# Editing a minibinder against a DUF2147 domain-containing protein

The target is a DUF2147 domain-containing protein from Flavobacteriales.

Target sequence, possibly one domain of the protein: MKPLTKHAKKSFILLTLILTVLGTGQIQAQGFSPKDLDGNWTRNDGMMISISGTGTFEEGGNALVMSVGQSGWPASTAHYAFKYREIKYVQGNTWKGINYRHRTETNARVKDGEAIFVMSNDKKSFKASGYTYIKN

Starting binder: DDDAEEEFEELKDELAERLGLSEEEAERIVKEAKRDAAKVVEELKPKFKSAEDMIVLGKFLKALKKL

Every structure and every effect described here is a computed prediction, not a measurement.

## Trial 1: p.Ile55Thr + p.Leu61Ala

With p.Ile55Thr + p.Leu61Ala in helix 4, the design is expected to be a weaker binder than the start, which remains the best design so far. Both edits remove hydrophobic bulk, and threonine adds a polar hydroxyl. Neither design can be placed reliably on the target, so contacts cannot explain the loss, and neither edit can be singled out.

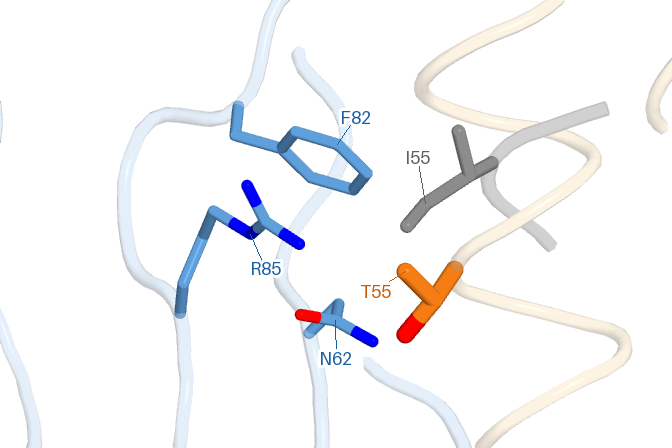
The p.Ile55Thr edit, with the old side chain in gray, the new one in orange, and target Asn62, Phe82 and Arg85 in blue. The close-ups each come from a single predicted structure, whose polar contacts are dashed; the description keeps to bonds found in a majority of the models.

## Trial 2: p.Val41Leu

The helix 3 edit p.Val41Leu is expected to give a binder of about equal strength, and it is not kept. Leucine is one carbon larger than valine and similarly nonpolar. The binder's placement is uncertain with either residue, leaving no trustworthy contacts to compare.

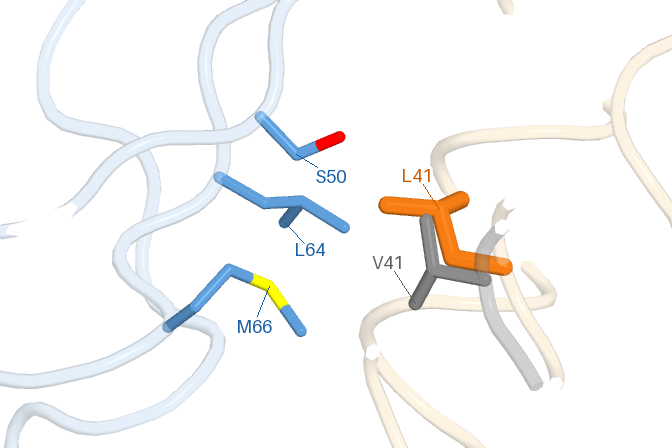
The p.Val41Leu edit with target Ser50, Leu64 and Met66.

## Trial 3: p.Ala38Phe

After p.Ala38Phe in helix 3, the design is expected to be a stronger binder, and it becomes the best design so far. The previously uncertain complex now has a well-defined arrangement, with the new ring lying against target Asn40, Met48 and Met66. Flexible methionine side chains fit well around aromatic rings, so phenylalanine probably anchors the helix on a patch that alanine is too small to cover.

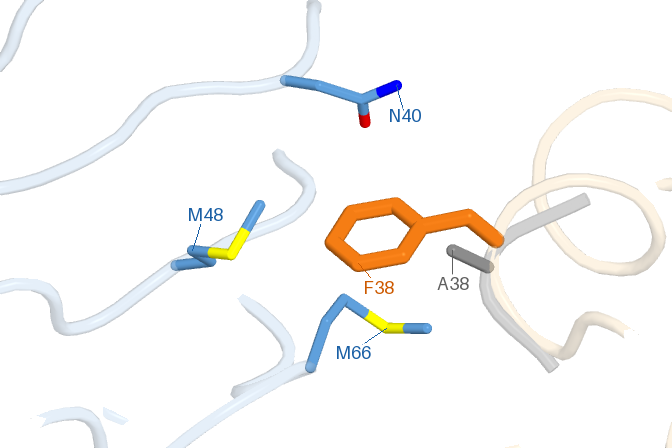
The p.Ala38Phe edit with target Asn40, Met48 and Met66.

## Trial 4: p.Lys62Phe

Making p.Lys62Phe in helix 4 leaves the expected binding strength about the same, so lysine stays. Binder Lys62 hydrogen-bonds to the backbone of target Thr77 but sits near the positive charge of target Arg109. Phenylalanine simply rests against Thr77. Losing the bond may offset whatever comes from better packing and less charge repulsion.

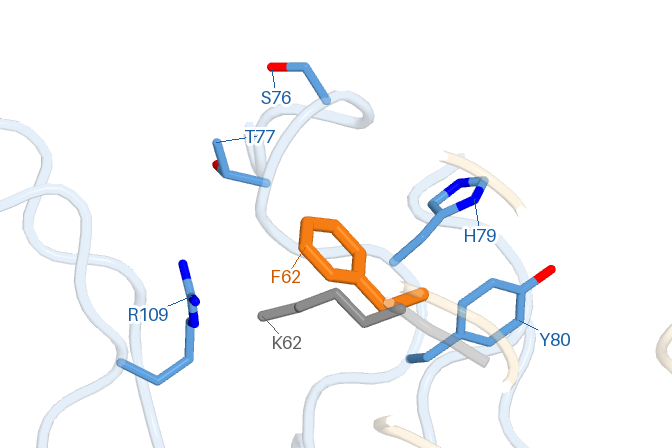
The p.Lys62Phe edit with target Thr77, Tyr80 and Arg109.

## Trial 5: p.Glu42His

A weaker binder is expected from p.Glu42His in helix 3, and the edit is dropped. Binder Glu42 forms a hydrogen bond with target Asn40, whereas the histidine variant has no dependable placement at all. A flexible carboxylate may suit this spot better than a bulky ring, though there are no reliable new contacts to check that against.

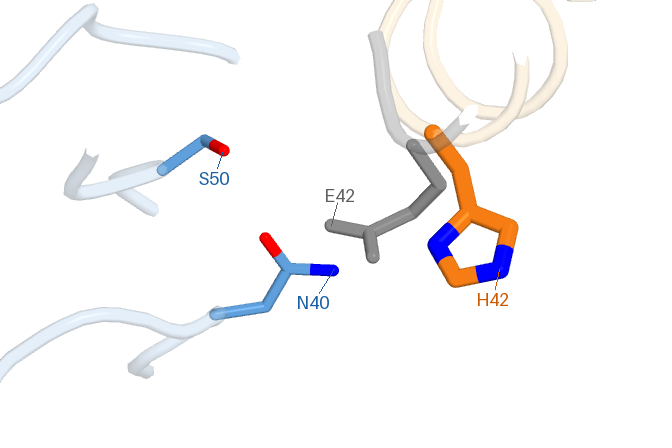
The p.Glu42His edit with target Asn40 and Ser50.

## Trial 6: p.Met54Asp

The design carrying p.Met54Asp in helix 4 is expected to be a comparable binder, and methionine is retained. Binder Met54 nestles among target Ser52, Asn62 and Phe82. Aspartate still meets Phe82, loses Ser52 and hydrogen-bonds to Asn62. This part of the target mixes polar and aromatic groups, which may let a hydrogen bond stand in for some packing.

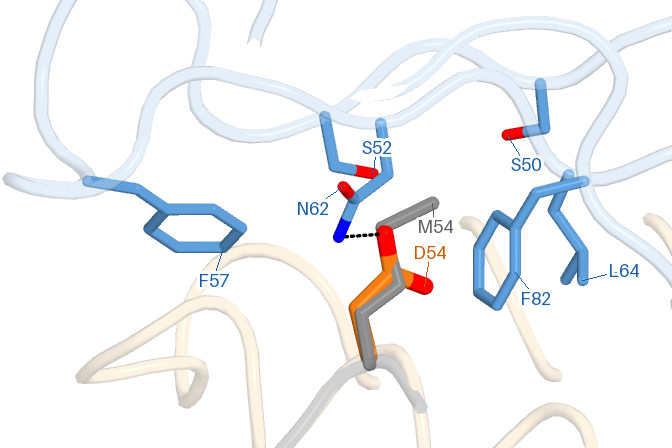
The p.Met54Asp edit with target Ser52, Asn62 and Phe82.

## Trial 7: p.Ile55Ser

With p.Ile55Ser in helix 4, the binder is expected to be weaker, so isoleucine stays. Both side chains contact target Phe82, but serine offers its ring much less nonpolar surface. A need for hydrophobic bulk here would also fit the threonine in trial 1, although that edit came with another.

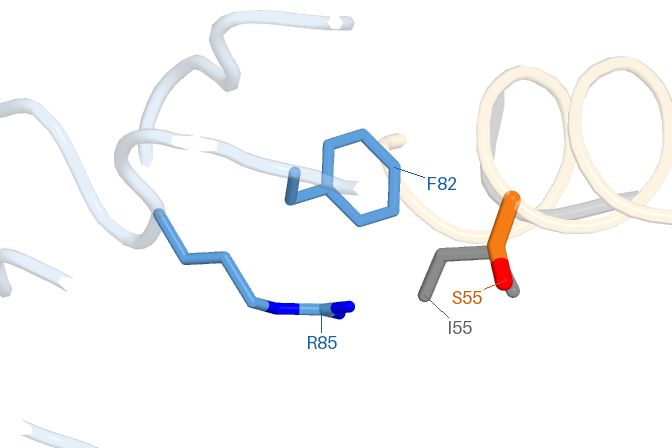
The p.Ile55Ser edit with target Phe82 and Arg85.

## Trial 8: p.Leu61Ile

The helix 4 edit p.Leu61Ile is expected to make a far weaker binder and is discarded. Binder Leu61 leans on target Tyr80, while with isoleucine the complex loses its well-defined arrangement. Isoleucine has the same atoms but branches closer to the backbone, which may disturb the local fit in this design. The contacts alone do not explain so large a drop.

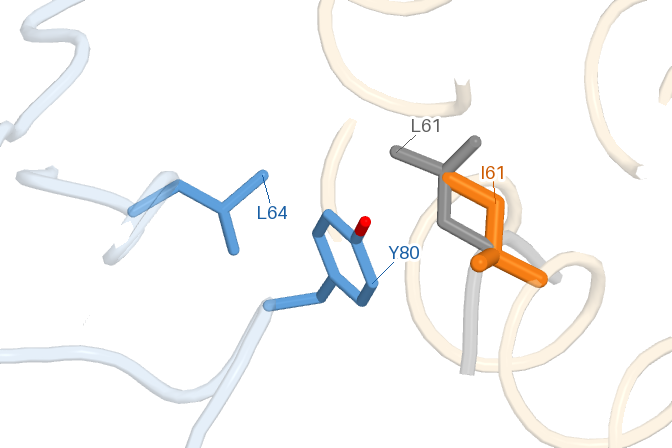
The p.Leu61Ile edit with target Leu64 and Tyr80.

## Trial 9: p.Ala51Ser

A stronger binder is expected from p.Ala51Ser in helix 4, and the edit is carried forward. Binder Ala51 touches target Phe57 and uses its backbone to hydrogen-bond with target Glu59. Serine makes hydrogen bonds to target Asn62 and the backbone of target Gly60. Further along the helix, binder Lys65 gains a hydrogen bond to target His79. The likely benefit is a hydroxyl that satisfies nearby polar groups while taking up little extra room.

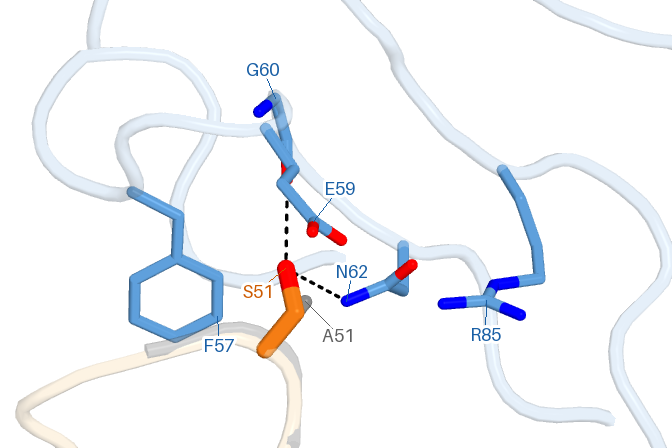
The p.Ala51Ser edit with target Phe57, Glu59, Gly60 and Asn62.

## Trial 10: p.Lys45Arg

Adding p.Lys45Arg in helix 3 is expected to give a stronger binder, now the best design so far. Lysine hydrogen-bonds to target Ser50. Arginine keeps that bond, adds others to target Asn40, Ser52 and the Ile51 backbone, and lies against target Asp38, Gly39 and Ser52. Meanwhile, binder Glu42 loses its bond to Asn40.

Arginine's broad, flat tip can donate hydrogen bonds in several directions. Reaching new polar partners on these strands, such as Ser52, plausibly helps, though not every bond need contribute.

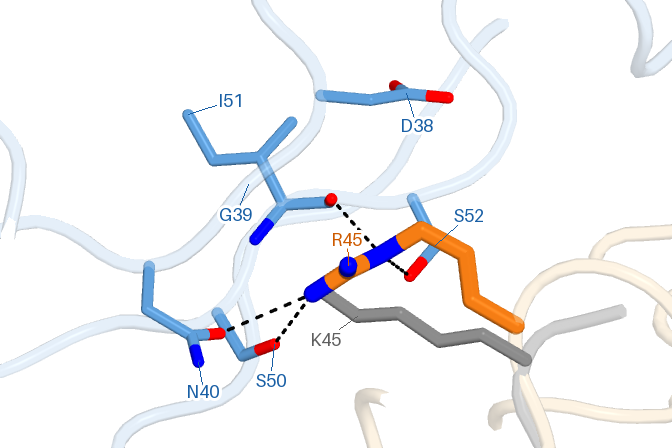
The p.Lys45Arg edit with target Asp38, Gly39, Asn40, Ser50, Ile51 and Ser52.

## Trial 11: p.Gly58Ala

With p.Gly58Ala in helix 4, the design is expected to be a stronger binder, and the edit is kept. Glycine only grazes target Leu64 and Tyr80, whereas alanine sits against target Phe82. Alanine also favors a helical backbone much more than glycine does, so the added methyl group may both fill a small gap and steady the helix.

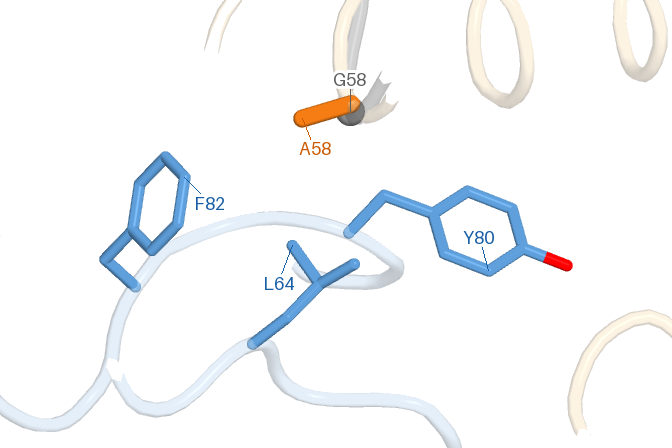
The p.Gly58Ala edit with target Leu64, Tyr80 and Phe82.

## Trial 12: p.Lys62Arg

The helix 4 variant p.Lys62Arg is expected to be neither a stronger nor a weaker binder, so it is set aside. In the best design so far, binder Lys62 lies along target Tyr80. Arginine preserves that contact and adds a hydrogen bond to the Tyr80 backbone. The new bond may be worth little more than the bonds to water it replaces.

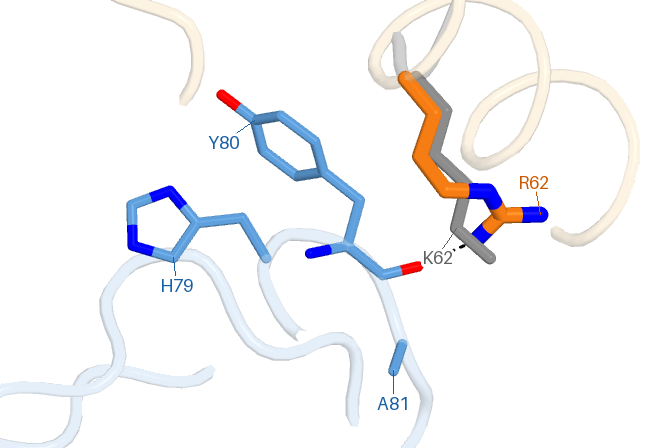
The p.Lys62Arg edit with target His79, Tyr80 and Ala81.

## Trial 13: p.Arg45Asp + p.Lys62Ser

Together, p.Arg45Asp + p.Lys62Ser, in helices 3 and 4, are expected to give a binder of similar strength, and neither is kept. Of the arginine's network, aspartate retains only a hydrogen bond to target Ser52. Binder Ser62 hardly reaches target Tyr80, but binder Lys65 now settles against that ring.

The contacts do not readily explain why losing so much costs so little. The Ser52 bond may be the useful one, or changes around Tyr80 may compensate, but the paired edits cannot separate these ideas.

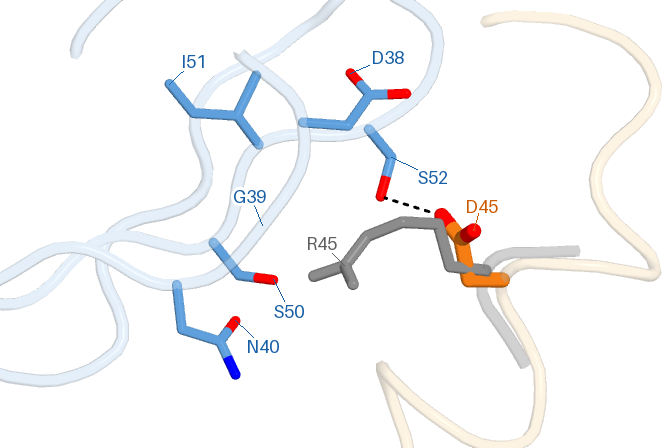
The p.Arg45Asp edit with target Asp38, Asn40, Ser50 and Ser52.

## Trial 14: p.Ser50Phe

An equally strong binder, more or less, is expected from p.Ser50Phe in the loop before helix 4, so serine stays. Either residue only brushes target Phe57. Next door, binder Ser51 gains contact with Phe57 but loses its bond to the backbone of target Gly60. The added ring finds little to cover, and the neighboring changes may cancel.

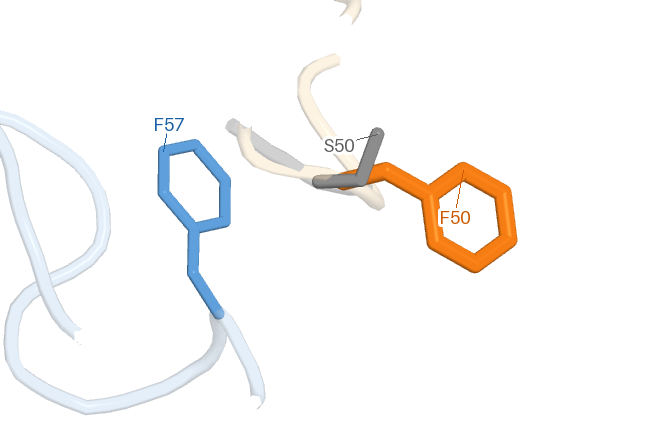
The binder's p.Ser50Phe edit with target Phe57.

## Trial 15: p.Glu42Asp + p.Leu61Ile

Combining p.Glu42Asp + p.Leu61Ile, in helices 3 and 4, is expected to produce a weaker binder, and both are dropped. Binder residue 42 only skims target Asn40 before and after, and residue 61 stays against target Tyr80, so the contacts offer no clear cause. Trial 8 makes isoleucine the suspect, but the shorter acid could also contribute.

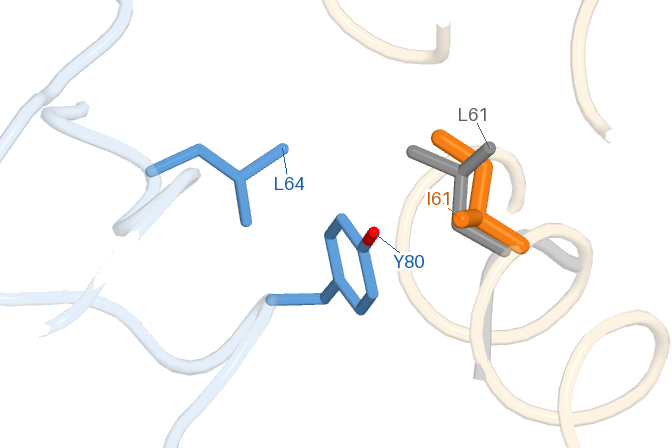
The p.Leu61Ile edit of this pair, with target Leu64 and Tyr80.

## Trial 16: p.Phe48Met + p.Leu61Met

With p.Phe48Met + p.Leu61Met, in the loop and helix 4, the design is expected to be a stronger binder, and both edits are kept. Binder Phe48 contacts target Ser52 and Phe57, while Met48 keeps only Phe57. Binder Met61 meets target Tyr80 as leucine does, and binder Ser51 gains packing against target Glu59. Unbranched, flexible methionine may adapt better to these aromatic rings, but neither edit is tested alone, so the credit belongs to the pair.

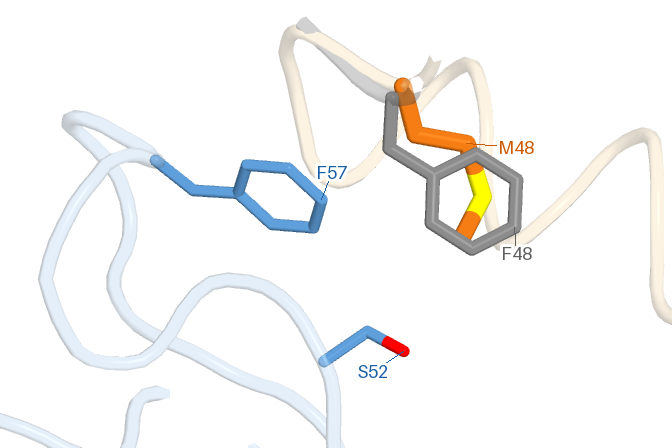
The p.Phe48Met edit with target Ser52 and Phe57.

## The final design and what the predictions favor

The overall best design comes from trial 16 and carries p.Ala38Phe + p.Lys45Arg + p.Phe48Met + p.Ala51Ser + p.Gly58Ala + p.Leu61Met. It is expected to be a far stronger binder than the start, and its interface is predicted with confidence.

Final binder: DDDAEEEFEELKDELAERLGLSEEEAERIVKEAKRDAFKVVEELRPKMKSSEDMIVLAKFMKALKKL

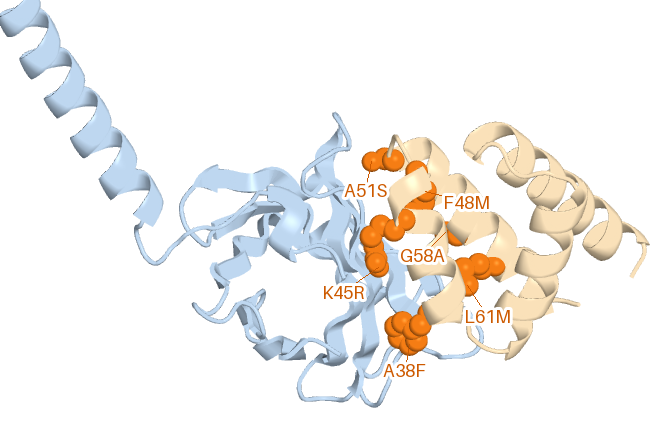
The whole final complex, with the target in pale blue, the binder in pale orange and the side chains that differ from the start as orange spheres.

On binder helix 3, the predictions favor a large aromatic side chain at position 38, covering target Asn40, Met48 and Met66. Binder Ala37 and Val41 support it against target Tyr80 and Met66, respectively, and binder Glu42 again hydrogen-bonds to Asn40 in the final complex. Position 45 appears to suit a polar side chain that reaches target Ser52. Arginine is favored over lysine there, although its full network may be dispensable.

In the loop and helix 4, they favor a small hydroxyl at binder position 51 for target Gly60 and Asn62, along with a nonpolar face for the target's aromatic rings. Binder Met48 and Met54 cover target Phe57, binder Met54, Ile55 and Ala58 meet target Phe82, and binder Met61 rests on target Tyr80.

In the binder, the predictions argue against histidine at 42, a small polar residue at 55, glycine at 58 and isoleucine at 61. Positions 50, 54 and 62 tolerate the replacements tried, with no expected gain in binding.